User: The target is an Asp23/Gls24 family envelope stress response protein from Georgenia.

Target sequence: MAEQRGAVRVTDRVVERIARTAVLQVDGVAPEGSTTGAIGGALGRTYPRVDCTVAGDHVRVSVEIEMLWPASAARVAREVQEAVADQLGRYAGLRADTVHVLVARVAAAAQEPRRVQ

Starting nanobody, numbered sequentially along the chain: QVQLQESGGGLVQAGGSLRLSCAASGNIFSKHINGWYRQAPGKEREFVAAISSDGNTGYADSVKGRFTISRDNAKNTVYLQMNSLKPEDTAVYYCASGGRYYWGQGTQVTVSS

Structure prediction before any mutation:
Amino acid sequence: MAEQRGAVRVTDRVVERIARTAVLQVDGVAPEGSTTGAIGGALGRTYPRVDCTVAGDHVRVSVEIEMLWPASAARVAREVQEAVADQLGRYAGLRADTVHVLVARVAAAAQEPRRVQ
Amino acid sequence: QVQLQESGGGLVQAGGSLRLSCAASGNIFSKHINGWYRQAPGKEREFVAAISSDGNTGYADSVKGRFTISRDNAKNTVYLQMNSLKPEDTAVYYCASGGRYYWGQGTQVTVSS
Repeated sequence: MAEQRGAVRVTDRVVERIARTAVLQVDGVAPEGSTTGAIGGALGRTYPRVDCTVAGDHVRVSVEIEMLWPASAARVAREVQEAVADQLGRYAGLRADTVHVLVARVAAAAQEPRRVQ
Repeated sequence: QVQLQESGGGLVQAGGSLRLSCAASGNIFSKHINGWYRQAPGKEREFVAAISSDGNTGYADSVKGRFTISRDNAKNTVYLQMNSLKPEDTAVYYCASGGRYYWGQGTQVTVSS
């Protein structure tokens, strides 16, 4: 209780981390920082992008993902919404009444560059 | 612990066919996107084909109509049927699962003219 009231910035980062982890567990969501051709089309952007707004015991979540073709966009979006809501409820005690999911890119999951060891 | 093992590569004449197999030691193929990628000498690894956990398939334009990906969940195996092979299909072919988190060691396919 006091920690959430007195450490909003820390709590917000934990909330976003929980949500980001939930997003990345959904089959069809592209791995973090690993996108084919993404450099040219989304300069400086990495996916997933997660924005959480906490109010009391509720949270509004906006997620932008890169999706891996040929997964179904409808299935991926639904599973992201479900996973985020479940994980935030389970690990942060928050109600995610609204989880917006934008499929910002669709890629064929090309091999990532060698710059990551 | 998940291990992926490719097989079925080899030397084949242009116009020929090969069938690649990828066997997993764990029960992962029914739960993940599974795919084939290839890398020719001096080139970046490129996507070839994938099959999603819900059964949708996708192909690179360069192989569409010639290659077919399939999955046998009972055998925990993914296949790539390659028909009408061309010299430009020469590459090491890699099996991948889990959105590229799990990779096999690769199998060489060489198509002679």

Advisor: Every structure and outcome here comes from computational prediction, with no experiment to confirm it.

User: The first candidate changes the binder's lysine 31 to arginine, aspartate 54 to glutamine and arginine 100 to histidine. What do the original residues touch?

Advisor: Their contacts are unknown, because the starting binder has no reliable placement on the target. Predicted binding is reduced, and the candidate's placement is also uncertain.

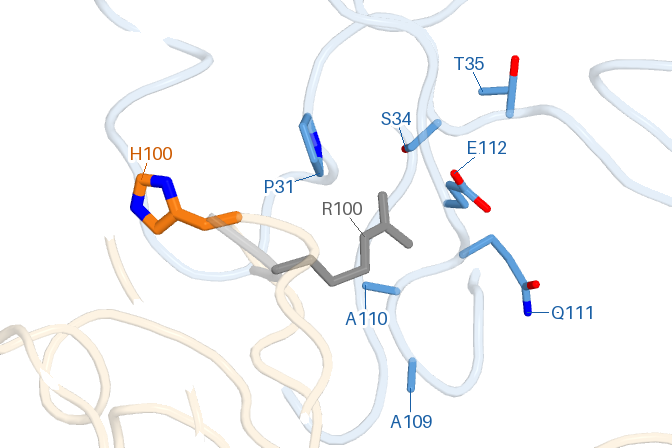
Arginine 100 to histidine, with the old side chain gray, the new one orange and target residues, including Pro31 and Gln111, blue. In every panel, a dashed line is a polar contact in that particular model; only those that persist from model to model count as bonds in the text.

User: What about isoleucine 33 to leucine, tyrosine 59 to phenylalanine and arginine 100 to phenylalanine?

Advisor: This more hydrophobic combination is predicted to diminish binding. No dependable interface emerges to explain why.

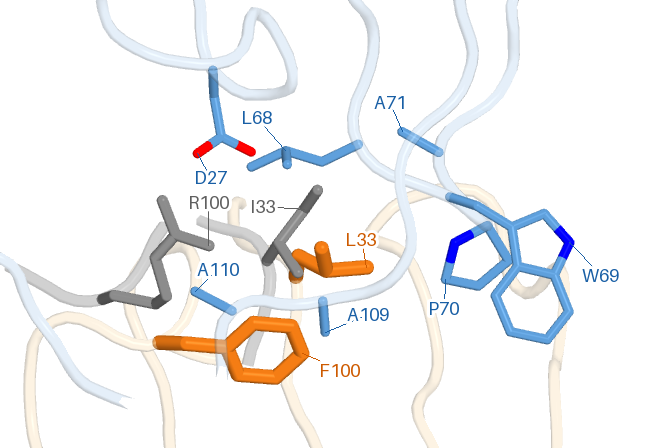
Isoleucine 33 to leucine and arginine 100 to phenylalanine, with target Asp27, Leu68 and Ala109.

User: And aspartate 54 to threonine, asparagine 56 to phenylalanine and arginine 100 to lysine?

Advisor: Predicted binding is reduced, with the pose still unresolved. The three effects cannot be separated.

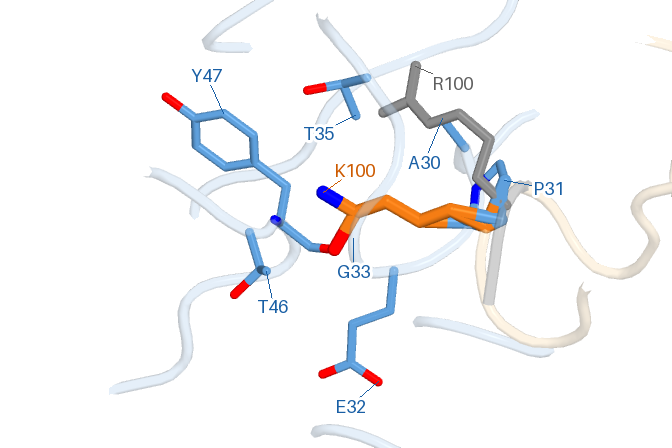
Arginine 100 to lysine, the old binder overlaid on the new pose, with target Pro31, Glu32 and Tyr47.

User: How does serine 52 to phenylalanine, in CDR2, fare alone?

Advisor: Replacing the small hydroxyl side chain with a ring is predicted to diminish binding. Neither residue has trustworthy contacts to compare.

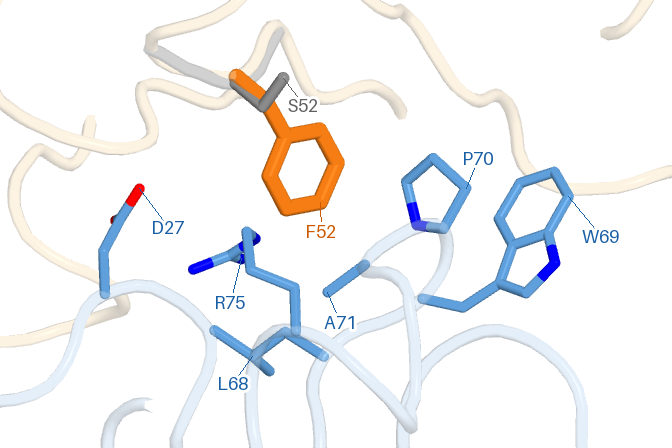
Serine 52 to phenylalanine, the old binder overlaid on the new pose, with target Asp27, Pro70 and Ala71.

User: What does glycine 58 to leucine do in the same loop?

Advisor: It is predicted to diminish binding. Leucine adds bulk and restricts the backbone, but with no settled pose the cause is unclear.

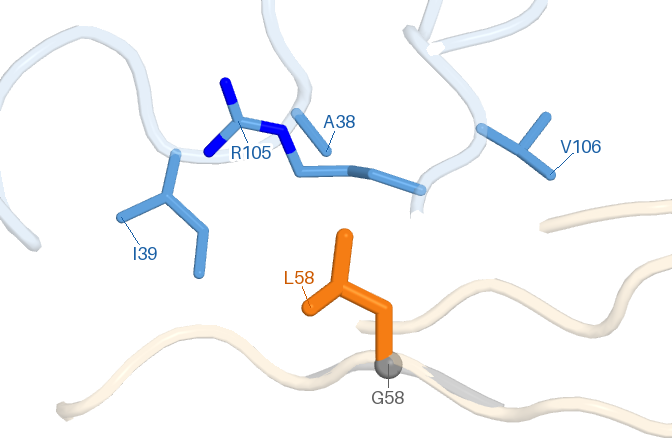
Glycine 58 to leucine, the old binder overlaid on the new pose, with target Ile39 and Arg105.

User: Suppose we change lysine 31 to arginine, serine 53 to proline and asparagine 56 to serine?

Advisor: Against the starting design, predicted binding is reduced. There are no firm contacts before or after.

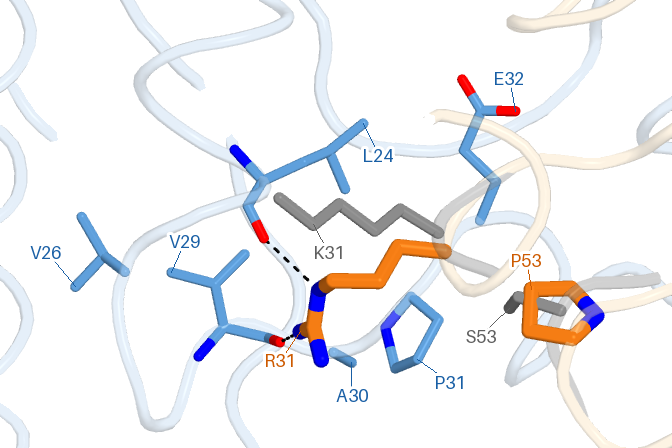
Lysine 31 to arginine and serine 53 to proline, the old binder overlaid on the new pose, with target Leu24 and Pro31.

User: And glycine 58 to valine?

Advisor: Like leucine, valine is predicted to diminish binding and leaves the placement in doubt. The starting sequence remains the best design so far.

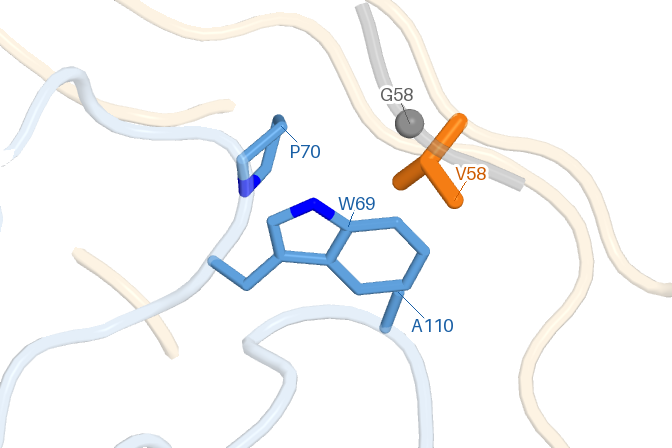
Glycine 58 to valine, with target Trp69, Pro70 and Ala110.

User: What happens with histidine 32 to arginine in CDR1 and threonine 57 to leucine in CDR2?

Advisor: Neither old residue has known contacts. Predicted binding is improved, and both mutations carry forward. The binder now takes a credible pose, with Arg32 grazing the target's Asp27 and Leu57 brushing its Pro70. Opposite charges and hydrophobic contact may help, but such light touches hardly explain the gain or show which mutation matters.

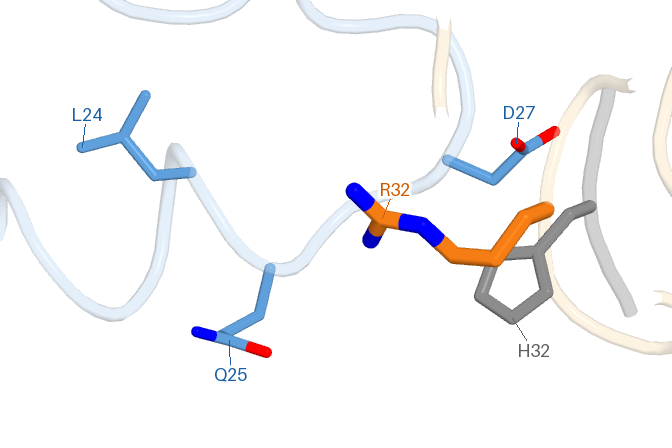
Histidine 32 to arginine, with target Leu24, Gln25 and Asp27.

User: On that design, what about isoleucine 33 to valine, aspartate 54 to glutamate and glycine 58 to proline?

Advisor: Ile33 rests against the target's Leu68 and makes a backbone hydrogen bond to its Asp27. Asp54 forms a salt bridge with target Arg75, and Gly58 skims target Trp69 and Pro70. Predicted binding is reduced, and the pose becomes uncertain. Valine may reach Leu68 less well, or proline may distort CDR2.

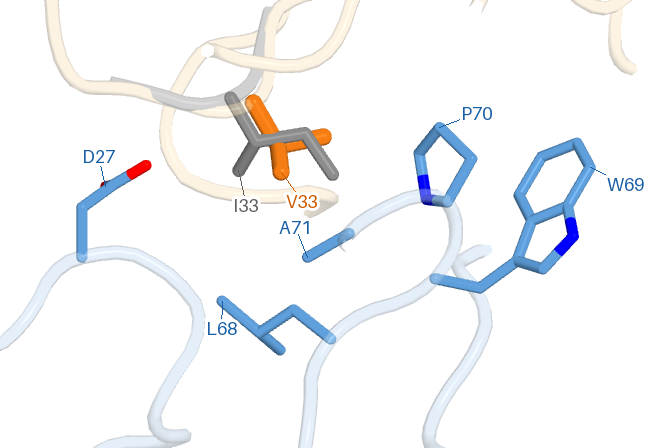
Isoleucine 33 to valine, with target Asp27, Leu68 and Trp69.

User: How about arginine 32 to asparagine, serine 52 to isoleucine and asparagine 56 to phenylalanine?

Advisor: Arg32 and Ser52 lightly touch the target's Asp27, and Ser52 also its Pro70 and Ala71. Asn56 lies against that proline and hydrogen-bonds to its backbone. Predicted binding is sharply reduced, with no clear pose left. Phenylalanine's side chain cannot make that bond and isoleucine may crowd the target's loop, though neither is tested separately.

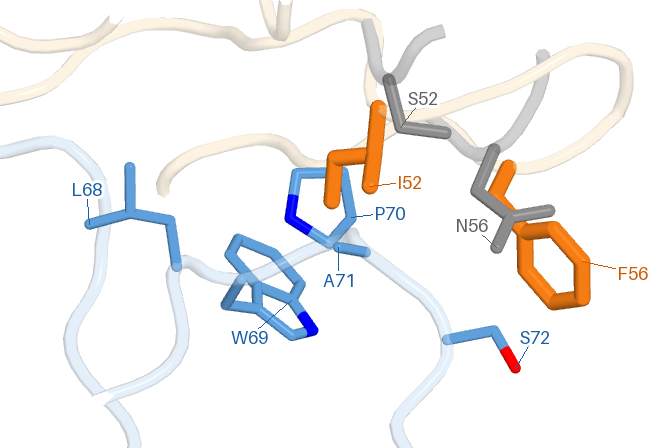
Asparagine 56 to phenylalanine and serine 52 to isoleucine, overlaid on the earlier pose, with target Pro70 and Ala71.

User: And isoleucine 33 to valine, glycine 58 to serine and arginine 100 to asparagine?

Advisor: Ile33 meets the target's Asp27 and Leu68, Gly58 borders its Trp69 and Pro70, and Arg100 leans on its Ser34 and Gln111. The set is predicted to diminish binding greatly, and the placement is no longer reliable. Shortening residues 33 and 100 may remove useful packing, but Ser58 could also be responsible.

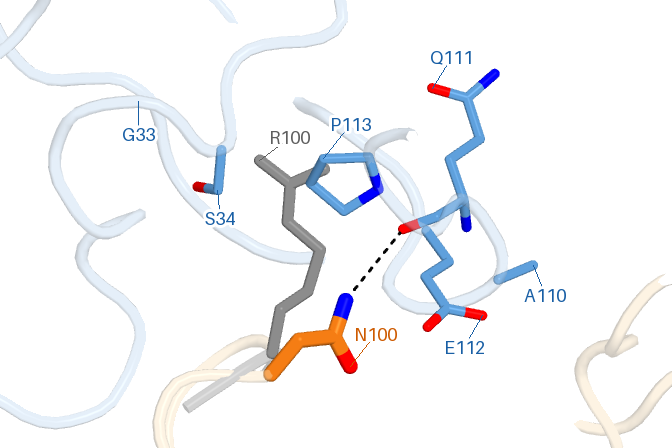
Arginine 100 to asparagine, with target Ser34, Ala110 and Gln111.

User: What does aspartate 54 to glutamate do by itself?

Advisor: Asp54 packs and pairs with the target's Arg75. The mutation is predicted to boost binding and joins the best design so far. Glu54 keeps the salt bridge, adds packing against target Ala71 and Ser72, and hydrogen-bonds to the Ser72 backbone. Its extra methylene probably supplies the reach. This suggests that Val33 or Pro58 held back the earlier candidate containing Glu54.

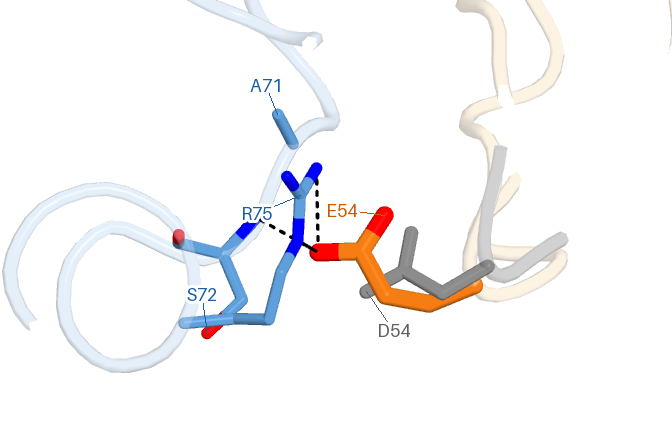
Aspartate 54 to glutamate, with target Ala71, Ser72 and Arg75.

User: What about serine 53 to arginine, glycine 58 to lysine and tyrosine 101 to tryptophan?

Advisor: Ser53 hydrogen-bonds to the target's Asp27 and Arg75, Gly58 just reaches its Trp69 and Pro70, and Tyr101 sits against its Pro31. Predicted binding is reduced. Trp101 keeps the proline contact and Lys58 packs against Trp69 and Pro70, while the binder's Ser52 loses its packing with target Ala71. Arg53 gains a salt bridge to target Glu79 but gives up both hydrogen bonds and brings positive charge beside Arg75, a plausible source of the loss.

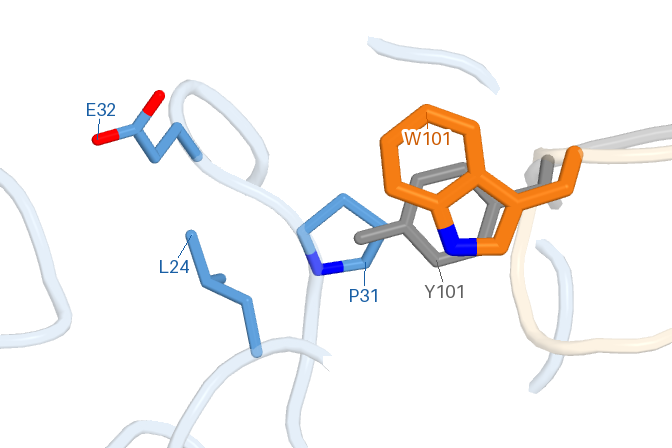
Tyrosine 101 to tryptophan, with target Leu24, Pro31 and Glu32.

User: How does isoleucine 33 to arginine fare?

Advisor: Ile33 has its backbone bond to the target's Asp27 and its packing against Leu68. Predicted binding is improved, so the mutation stays. Arg33 preserves both contacts and adds hydrogen bonds to the backbone of target Trp69 and Ala108. Its long aliphatic stem likely stands in for isoleucine while its tip reaches backbone carbonyls.

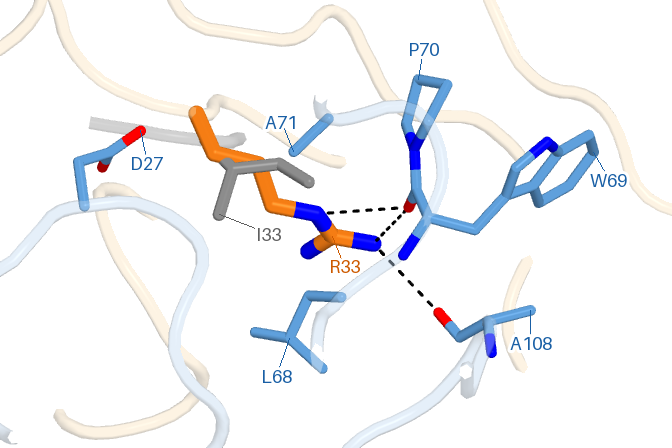
Isoleucine 33 to arginine, with target Asp27, Leu68, Trp69 and Ala108.

User: And glycine 58 to glutamate?

Advisor: Gly58 makes only glancing contact with the target's Trp69 and Pro70. Predicted binding is greatly reduced, and the pose becomes doubtful. Hydrophobic and charged replacements have now both lost ground alone, so CDR2 may depend on glycine's small size or backbone freedom.

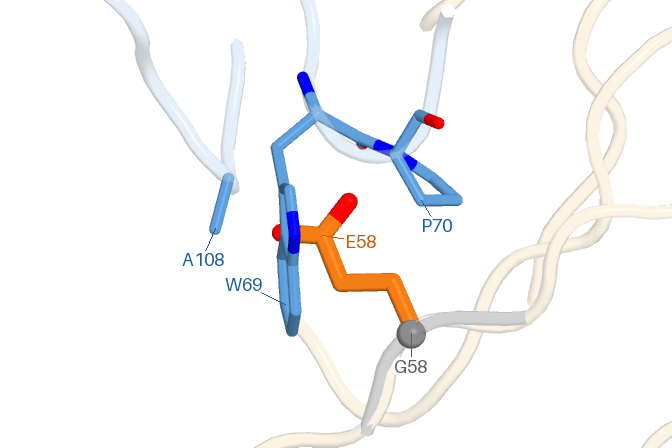
Glycine 58 to glutamate, overlaid on the earlier pose, with target Trp69, Pro70 and Ala108.

User: What about arginine 33 to valine, asparagine 56 to tyrosine and glycine 58 to leucine?

Advisor: Arg33 engages the target's Asp27, Leu68, Trp69 and Ala108, Asn56 bonds to its Pro70 backbone, and Gly58 lies near Trp69 and Pro70. These mutations are predicted to diminish binding severely, leaving no dependable pose. Losing two hydrogen-bonding side chains along with the glycine probably contributes, in unknown shares.

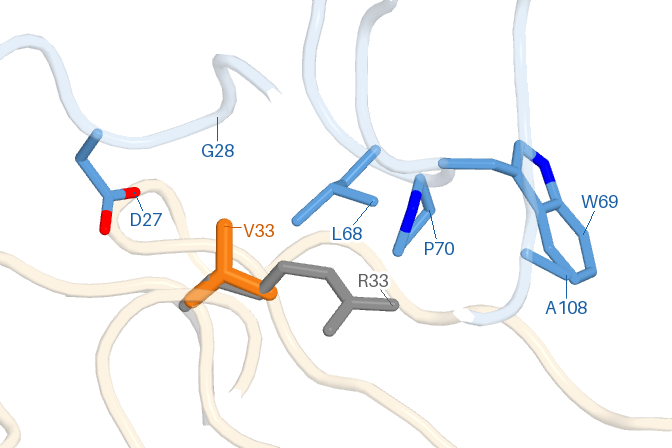
Arginine 33 to valine, overlaid on the earlier pose, with target Asp27, Leu68 and Trp69.

User: And phenylalanine 29 to leucine in CDR1, with glycine 99 to asparagine and arginine 100 to leucine in CDR3?

Advisor: Phe29 and Gly99 have no consistent target contact, and Arg100 now only grazes the target's Ala110, Gln111 and Pro113. Together the mutations are predicted to boost binding, and all are kept.

Asn99 hydrogen-bonds to the backbone of target Leu24, Val26, Gly28 and Val29, and packs against Asp27, Gly28 and Leu68. Leu100 settles against target Leu68 and Ala109. The binder's framework Tyr37 gains a bond to the target's Ala109 backbone and packing with Ala110, while Leu29 makes no lasting contact. An amide suits exposed loop backbone and leucine suits a nonpolar patch, so CDR3 probably drives the gain, though no mutation is isolated.

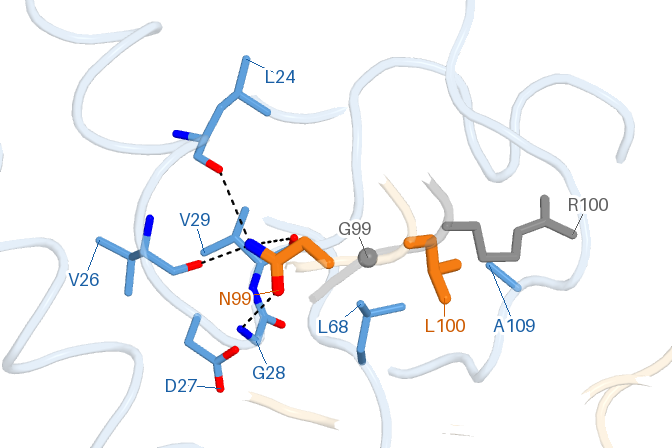
Glycine 99 to asparagine and arginine 100 to leucine, with target Val26, Gly28, Leu68 and Ala109.

User: Which design is best overall?

Advisor: That last candidate, whose predicted binding is greatly improved over the start, with a confidently modelled interface: QVQLQESGGGLVQAGGSLRLSCAASGNILSKRRNGWYRQAPGKEREFVAAISSEGNLGYADSVKGRFTISRDNAKNTVYLQMNSLKPEDTAVYYCASGNLYYWGQGTQVTVSS

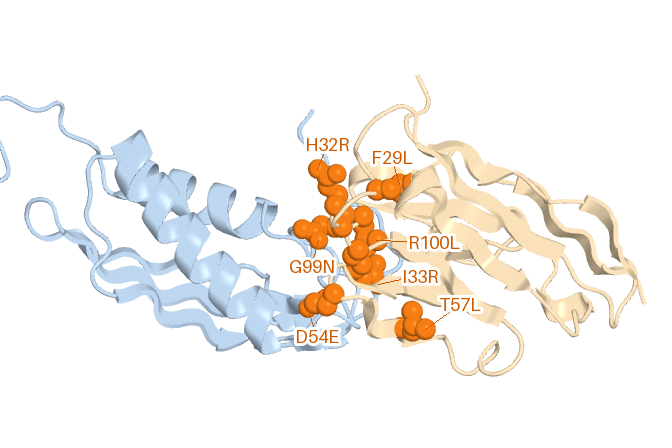
The final complex, with the target pale blue, the binder pale orange and side chains that differ from the start as orange spheres.

User: What does this target want from a binder?

Advisor: The predictions favor polar side chains that reach the target's backbone: the binder's Asn99 at the loop around Gly28, Arg33 at Trp69, Asn56 at Pro70 and Tyr37 at Ala108 and Ala109. Glutamate at binder position 54 bridges to target Arg75, while the small Ser53 bonds to both Arg75 and Asp27. Single mutations directly support Arg33 and Glu54.

Packing completes the modelled interface. The binder's Leu100 and Arg33 cover target Leu68, Ser52 fits against Pro70 and Ala71, Phe47 meets Trp69 and Ala108, Tyr101 meets Pro31 and Pro113, and Trp103 meets Glu112. Arg32 and Leu57 are worth keeping as the pair with which a credible pose first appears.

The predictions disfavor replacing the binder's Gly58 or putting bulk at position 52. On weaker evidence from combined mutations, they also argue against valine at 33, aromatic rings at 56 and a positive charge at 53 beside the target's Arg75.